Substitutions in a minibinder against an Actinomycetota ATPase

A histidine stood out at this site, set on a target strand beneath a phenylalanine and an arginine of the starting binder. The target was an ATPase from Actinomycetota, possibly a single domain, and the binder had 84 residues. Every structure and binding outcome here came from a computer prediction, not a measurement.

Target sequence: MRVTSLFLADHAQAVNGKLYVTGGAWDTINARAFPVTHPHLSVCLALEVGWEDHNREVRVEVKLLDADGRSLLPGPVGGVTTARRGPDAEPGDTTPLLLVFNLLGLRFDRPGDNTVSVEIDGVPSGHVRLKVRQRGAHPQPPAP

Starting design: GEWERVLRLPIVDDDDEGDNYVQAYVPKEQIRSLSDETLEAAIRFHRRRLENLVPGLPEDVREHSRRLNNAYIRMLEEELERRR

Folding the sequences together gives this model.
């Protein structure tokens, strides 16, 4: 079992075997001031499930880590799911497993380079950068 | 324990067991940790999603988007109400 896609989006949903993605594949949040709260993002994940892995529970965890390796999430994010073979599956077939993890109200106290990391059954299996930058800081008005 | 703070979404298979996809929501403990300001901002985000559904999407995808965003709004509003 392996990660075939991992990316961030403004919103995504998995419906009938497809991802429907709005505002996908960015890696940077720009903010004028800190702390800043980002109201919503989706971590979009596709796994390739091999024939031998069907009908087995898989544990998936999503971490958001700052540059020092500390979690920016208030608690663990992830779950346990099972990929099942379709009725027409043949030996040797692979099957996509589509996962969307919605992260609400992410607080960033400072700019920095953060990492979204995915573990499958406790094994690090993919990551994507989440950069937070200060842009367009509020200048003081010129003196009259 | 392991994974106890993850909001588990049901995998709703029909009787054919055909679909391998999961929509995961944020854990309820994470919602409870958010400030009132953040909860309100998240509600506004989901309301904007409802207002801006893409007209060209299949109707079942649009209906799923309505259910998803309304479920988040309900959970967020319930948390604000609990704090009162």
């Amino acid at each position: 079992m392996r990660v075939t896609s991992l990316f961030l989006a403004d919103h995504a949903q998995a419906v009938n075997g497809k991802l429907y993605v709005t505002g996908g594949a960015w890696d940077t949040i720009n903010a004028r001031a800190f702390p800043v709260t980002h109201p919503h993002l989706s971590v979009c994940l596709a796994l390739e499930v091999g024939w031998e892995d069907h009908n087995r529970e898989v544990r998936v965890e999503v971490k958001l880590l700052d540059a020092d390796g500390r979690s920016l999430l208030p608690g663990p994010v992830g779950g346990v799911t099972t990929a099942r073979r379709g009725p027409d599956a043949e030996p040797g077939d692979t099957t996509p497993l589509l996962l969307v993890f919605n992260l609400l109200g992410l607080r960033f106290d400072r700019p920095g380079d953060n990492t979204v990391s995915v573990e499958i059954d406790g094994v690090p299996s993919g990551h994507v950068r989440l950069k937070v930058r200060q842009r367009g800081a509020h200048p003081q008005p010129p003196a009259p | 324990g392991e994974w106890e703070r993850v909001l588990r979404l049901p995998i709703v298979d029909d009787d054919d067991e055909g679909d391998n996809y999961v929509q995961a929501y944020v854990p309820k403990e994470q919602i409870r940790s958010l400030s009132d300001e953040t909860l309100e901002a998240a509600i506004r985000f989901h309301r904007r999603r409802l207002e801006n559904l893409v007209p060209g999407l299949p109707e079942d995808v649009r209906e799923h988007s309505r259910r998803l965003n309304n479920a988040y709004i309900r959970m967020l509003e319930e948390e604000l109400e609990r704090r009162r």

That histidine was His11. Nearby, the binder's short strand paired with the target strand running from Leu98 to Val100. Each mutant was made from, and compared with, the best design so far.

Trp3Leu changed an N-terminal loop residue that rested on the target's Arg59, Val60, Glu61 and Gly78. When it was introduced, the predicted complex was tighter, and it was carried forward. Leucine touched the target's Glu61 and Pro76 instead, perhaps fitting this surface more easily than a bulky indole.

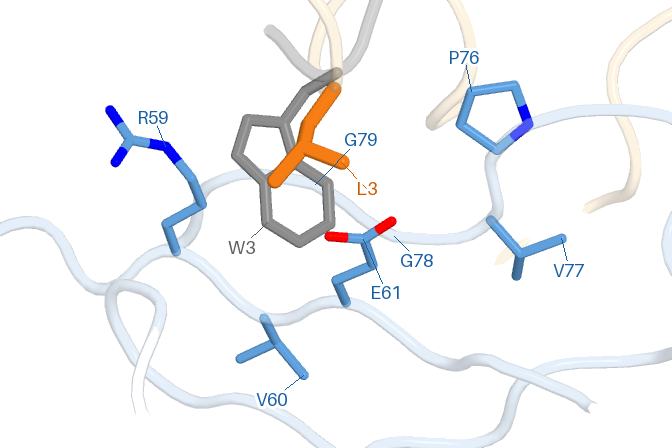
Trp3Leu near the target's Arg59, Glu61 and Pro76, with the old side chain gray, the new one orange and target residues blue. These views use one predicted model apiece and draw its polar contacts as dashes; the discussion ignores those that don't recur across predictions.

Leu34Ile altered a loop residue that grazed the target's Leu104 and Gly105. It left the predicted hold looser and was dropped. The mutant could not be placed with confidence, so its contacts explained nothing.

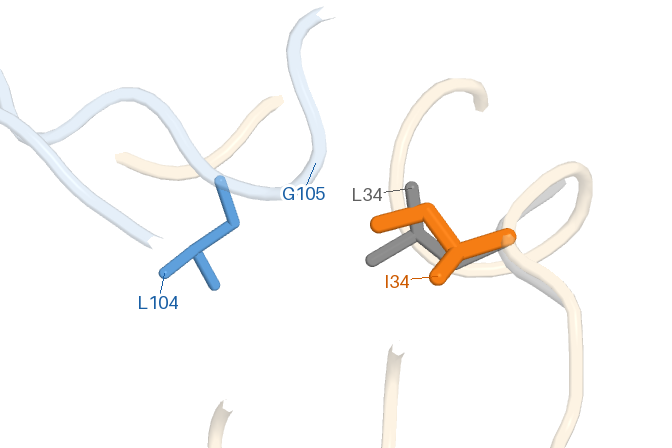
Leu34Ile beside the target's Leu104 and Gly105.

Val26Pro came just after the binder's strand, where valine leaned on the target's Leu104. As I read the prediction, it made little difference to binding, and valine stayed. Proline touched the target's Asn102 and Leu104 while the binder's Tyr72 lost its packing on both, so gains and losses may have cancelled.

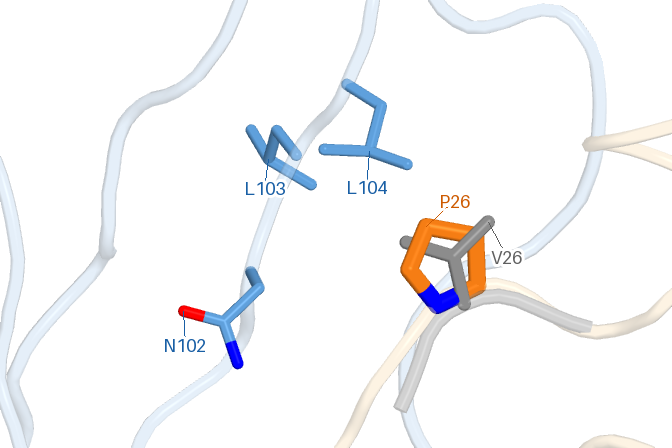
Val26Pro beside the target's Asn102, Leu103 and Leu104.

Leu68Gly removed a third-helix side chain that only brushed the target's His11, Ala12 and Gln13. With it, the binder was predicted to grip worse, and it was discarded. No reliable pose emerged; glycine may have weakened the helix or left a cavity.

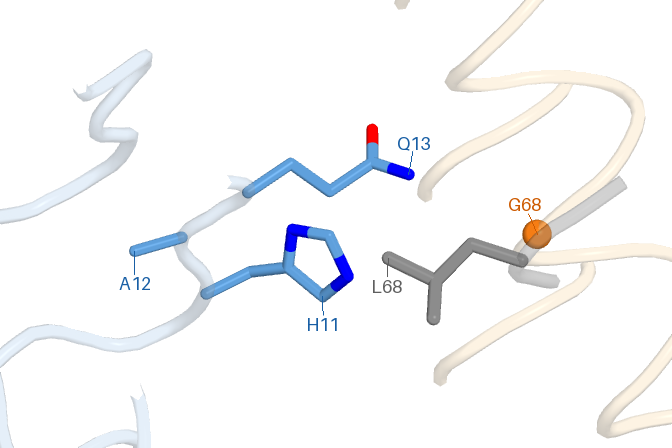
Leu68Gly near the target's His11, Ala12 and Gln13.

Asn20Gly lay just before the binder's strand. Asparagine touched the target's Ala83, Arg84, Thr95 and Leu97, and hydrogen-bonded to the backbones of Arg84 and Leu98. The modelled complex was weaker, so asparagine stayed. Glycine kept only the main-chain bond to Leu98, suggesting that the side chain mattered.

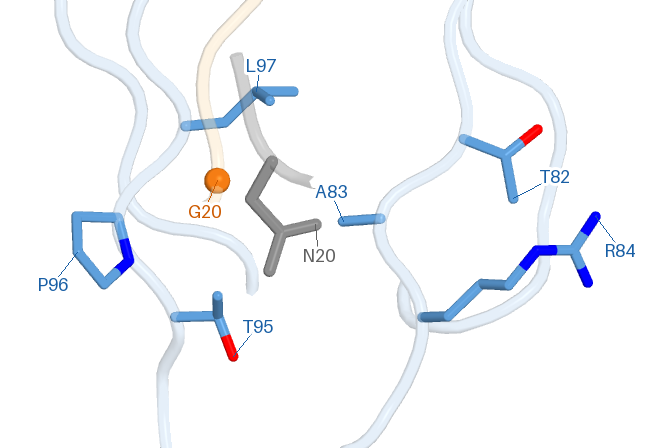
Asn20Gly near the target's Ala83, Arg84, Thr95 and Leu97.

Asn20Asp put a charge in place of the same amide, with its bond to the target's Arg84. It loosened the predicted hold and was rejected. Aspartate made no lasting target contact. Though similar in shape, it cannot donate a side-chain hydrogen bond, which may have counted here.

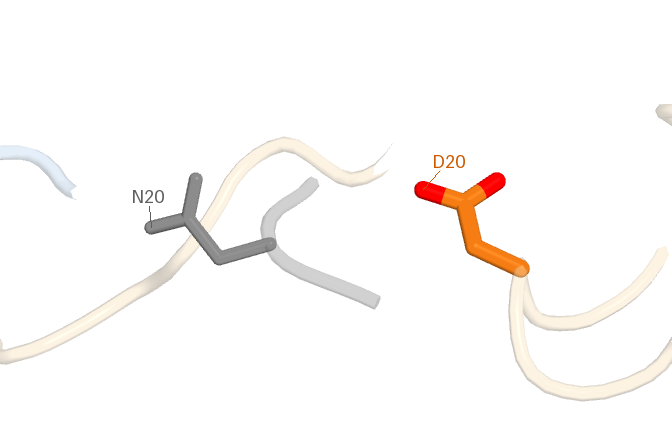
Asn20Asp, with the old binder laid onto the new pose and no target residue near enough to draw.

Glu4Phe replaced an N-terminal loop residue lying against the target's Val80. I read it as a predicted loss for binding, and it was set aside. The ring reached the target's Arg59, Glu61, Gly78 and Gly79, but the binder's Tyr72 left the target's Leu104. Wider local contact apparently brought no net benefit.

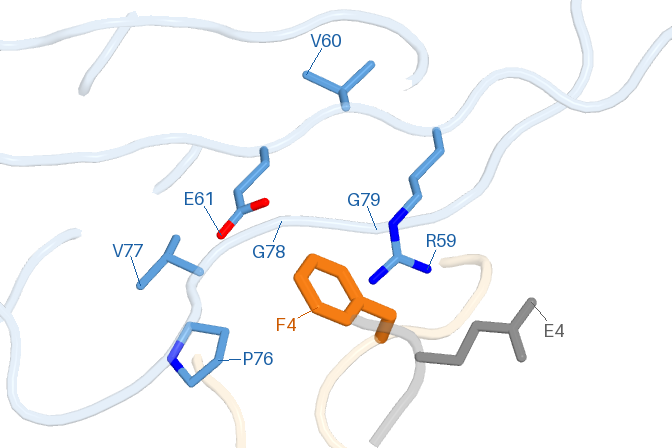
Glu4Phe near the target's Arg59, Glu61, Gly78 and Gly79.

Gln30Tyr changed a first-helix residue that touched the target's Pro74 and hydrogen-bonded to the backbones of Gly75 and Pro76. With it, the binder was predicted to grip better, and it joined Trp3Leu. Tyrosine lay against the target's Pro74, Gly75, Val77 and Leu104, and bonded to the Leu104 backbone. A ring with a polar tip probably suited this nonpolar patch edged by exposed backbone.

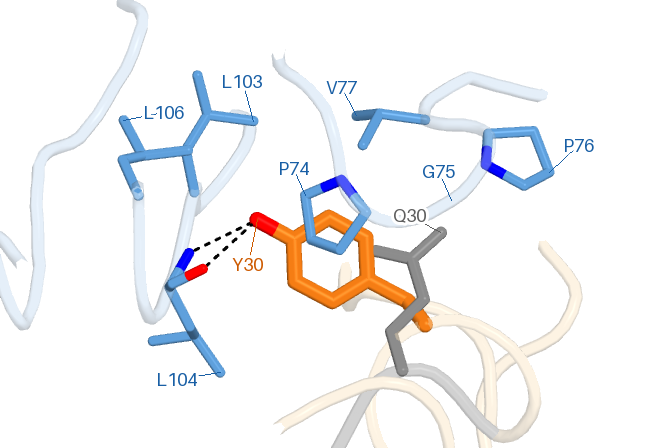
Gln30Tyr among the target's Pro74, Gly75, Val77 and Leu104.

Arg49Asp reversed a charge in the second helix, where arginine hydrogen-bonded to the target's His11 and Thr22. When it was introduced, the computed complex was weaker, and arginine was retained. Aspartate scarcely reached His11 and made neither bond, probably being too short.

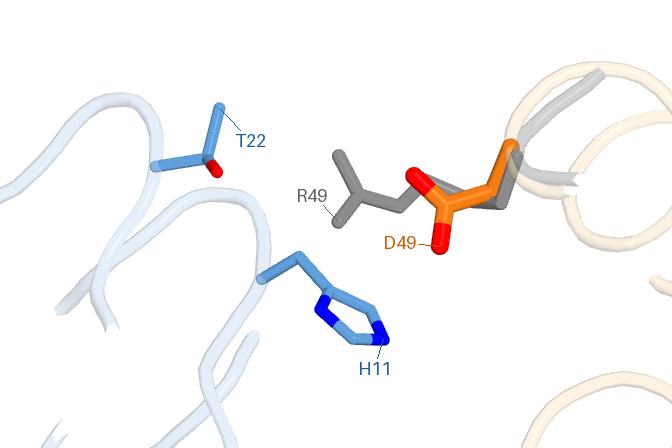
Arg49Asp facing the target's His11 and Thr22.

Asn20Ile returned to the binder's asparagine, which now showed only its main-chain bond to the target's Leu98. It left the predicted hold looser and was not kept. Isoleucine preserved that bond and added packing on the target's Leu97, so contacts did not explain the loss. Alongside glycine and aspartate, it suggested a preference for a neutral amide, possibly for shaping the loop.

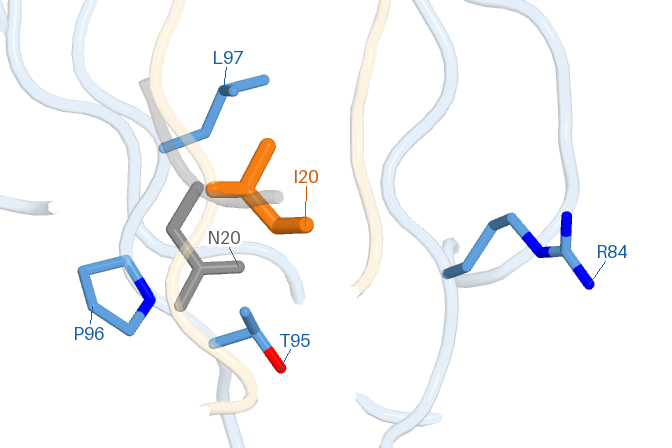
Asn20Ile near the target's Arg84, Thr95, Pro96 and Leu97.

Val6Pro altered an N-terminal loop residue that by then had no consistent target contact. To my eye, it was a large predicted gain for binding, and it was carried forward. Proline settled on the target's Arg59 and Val80. The binder's Leu7 and Leu9 formed main-chain hydrogen bonds with Val80, and Leu9 also met the target's Thr81. Proline's restricted backbone probably steadied the loop in a shape that could pair with this strand.

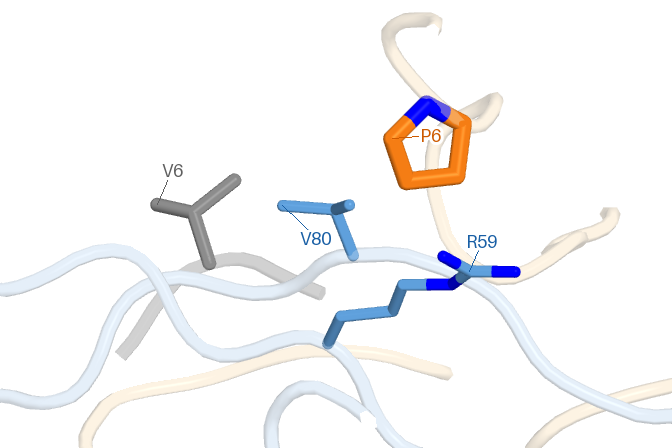
Val6Pro by the target's Arg59 and Val80, with the old binder laid onto the new pose.

Leu34Ser made a small polar residue of the loop leucine, now resting on the target's Pro74. With it, the binder was predicted to grip far worse, and leucine stayed. Serine merely skimmed the target's Leu104, and the binder's Pro6 and Leu9 lost contacts with the target's Val80. Since isoleucine also fared poorly, leucine's shape seemed to matter as well as its hydrophobicity.

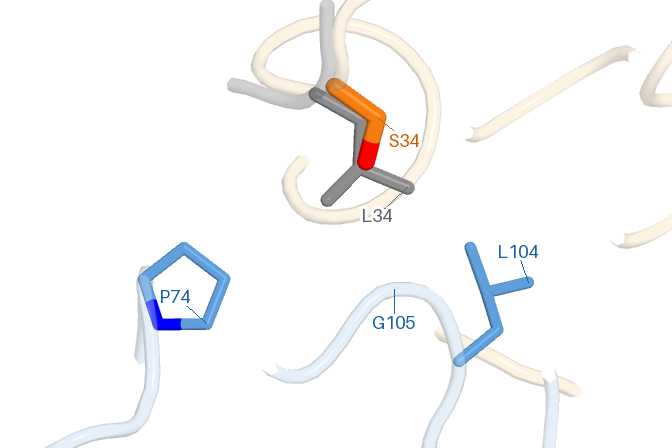
Leu34Ser near the target's Pro74, Leu104 and Gly105.

Leu68Phe enlarged the third-helix residue that lightly touched the target's His11, Ala12, Gln13 and Asn102. The modelled complex was much weaker, and the mutant was discarded. Phenylalanine did pack against His11 and Asn102, so lost contact was no explanation. Taken with glycine, this suggested a space sized for leucine.

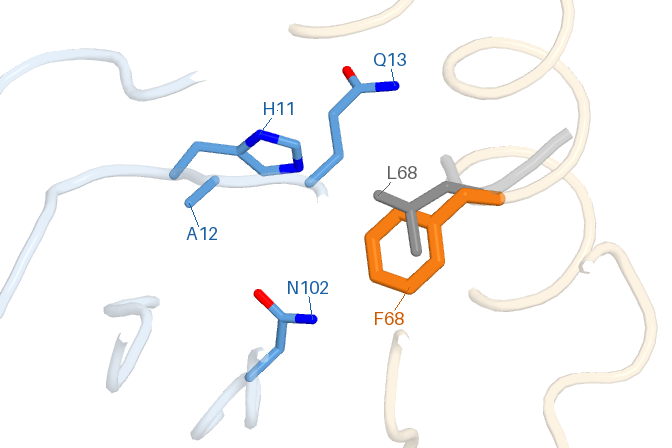
Leu68Phe near the target's His11, Gln13 and Asn102.

His46Leu replaced a second-helix residue at the fringe of the target's His40. It left the predicted hold far looser and was dropped. Leucine only grazed the target's His11 and His40, while the binder's Arg49 lost its bond to His11 and its Ser33 left the target's Pro74. The histidine may have helped position its neighbours.

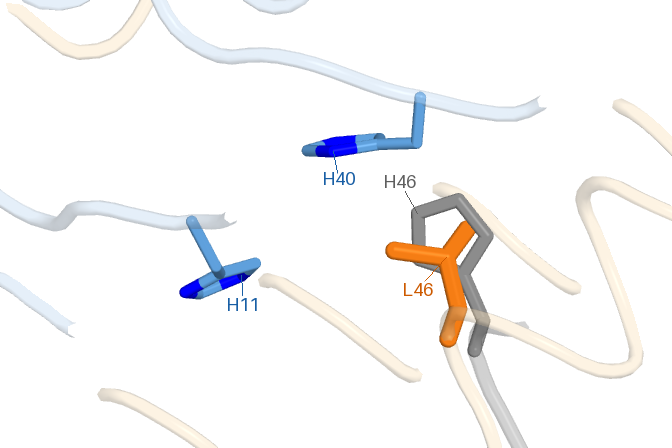
His46Leu near the target's His11 and His40.

Val22Pro fell within the binder's strand, where valine packed on the target's Leu99 and made main-chain bonds to Leu98 and Val100. I read it as a large predicted loss, and valine was retained. Proline hardly touched those residues, and the binder's Asn20 also lost its bond to Leu98. Lacking a backbone NH, proline probably broke the strand pairing.

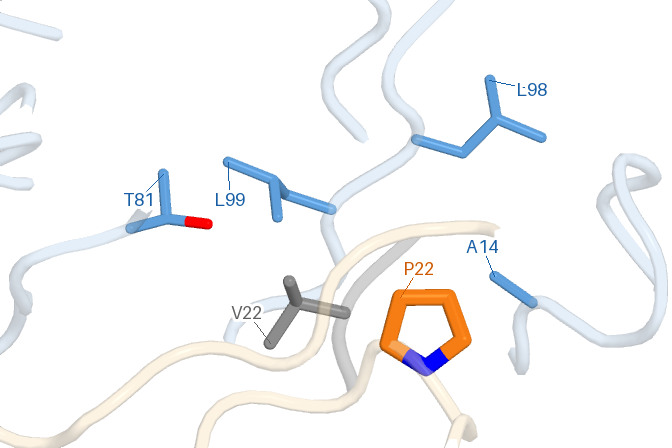
Val22Pro beside the target's Leu98 and Leu99.

Val26Ala trimmed the loop valine, which now leaned on the target's Leu103. With it, the binder was expected to grip far worse, and it was rejected. Alanine just brushed the target's Asn102, and the binder's Leu7 and Leu9 lost their bonds to the target's Val80. Given proline's tolerance in an earlier background, the position seemed to need more nonpolar bulk than a methyl group.

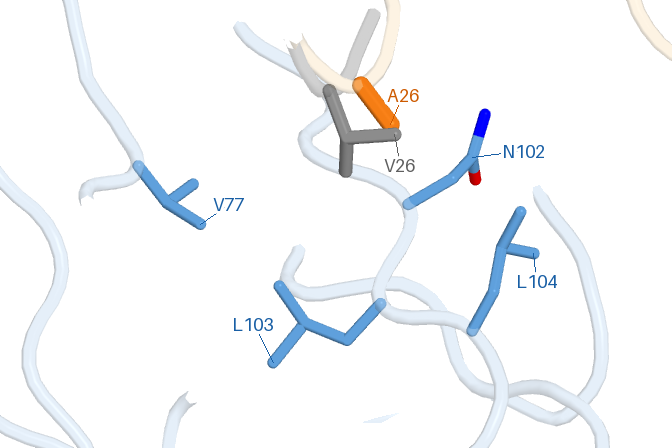
Val26Ala near the target's Asn102, Leu103 and Leu104.

Thr38Asn changed a second-helix residue resting on the target's Thr37 and Gly105. When it was introduced, the predicted complex was weaker, so threonine stayed. Asparagine kept that packing and added hydrogen bonds to both, but the binder's Tyr72 lost its bond to the backbone of the target's Asn102. The new bonds may not have repaid the cost of displacing water.

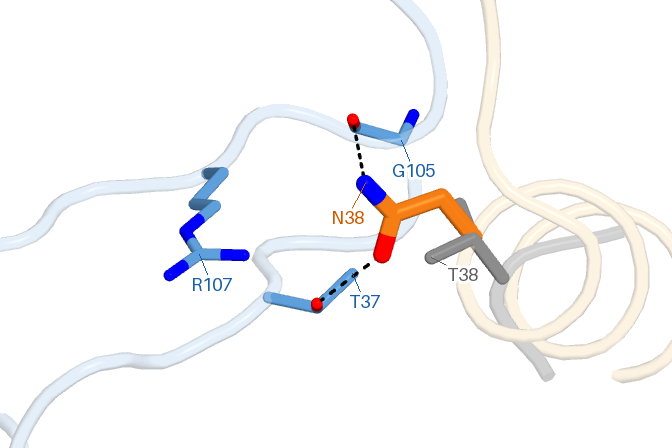
Thr38Asn beside the target's Thr37 and Gly105.

Tyr21Phe removed the hydroxyl from a strand residue that lay along the target's Ala14 to Gly17 and hydrogen-bonded to the Asn16 backbone. It loosened the predicted hold and was not kept. The ring packed as before, but that bond vanished, as did the one between the binder's Leu9 and the target's Val80. The hydroxyl probably helped anchor the ring.

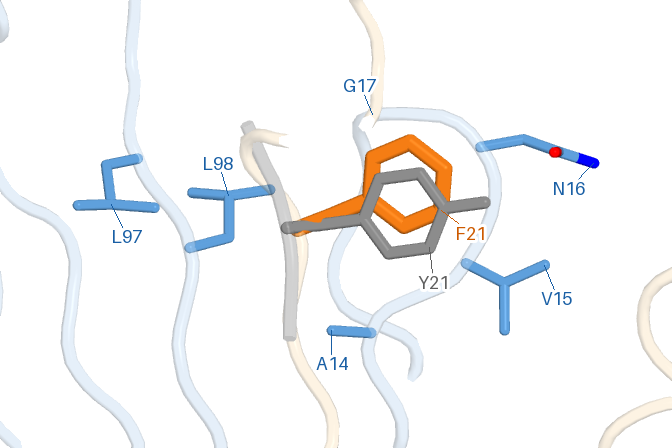
Tyr21Phe along the target's Ala14, Val15, Asn16 and Gly17.

The best design overall combined Trp3Leu, Val6Pro and Gln30Tyr. It was predicted to bind far better than the start, with a confidently modelled interface.

Final design: GELERPLRLPIVDDDDEGDNYVQAYVPKEYIRSLSDETLEAAIRFHRRRLENLVPGLPEDVREHSRRLNNAYIRMLEEELERRR

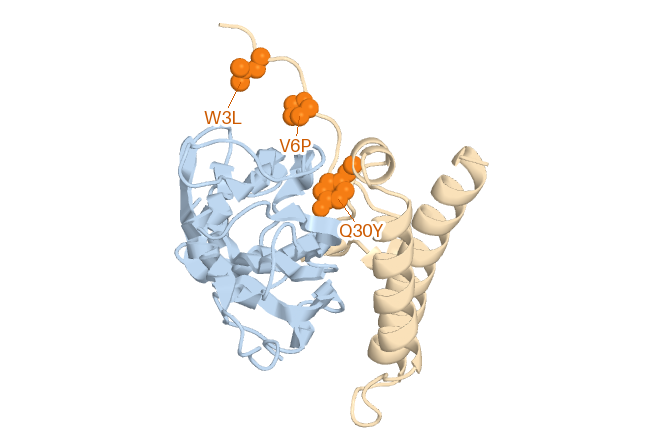
The final complex, with the target pale blue, the binder pale orange and side chains that differ from the start as orange spheres.

The predictions favored backbone pairing with two target strands: the binder's Asn20, Val22 and Ala24 along the target's Leu98 to Val100, and its Leu7 and Leu9 along the target's Val80, aided by proline at binder position 6. Around the target's Pro74, Leu103 and Leu104, they favored nonpolar cover from the binder's Tyr30, Leu34 and a valine-sized residue at 26. They also favored the binder's long hydrogen-bond donor Arg49 for the target's His11 and Thr22, and the Tyr21 hydroxyl for the target's Asn16 backbone.

Elsewhere in the binder, they preferred leucine at 3 and 68, a neutral amide at 20, threonine at 38 and histidine at 46. They argued against proline in the paired strand, acidic residues at 20 or 49, phenylalanine at 4 or 68, and shrinking 26, 34 or 68. Added contacts alone did not ensure better predicted binding, and light target contact did not make a residue safe to change.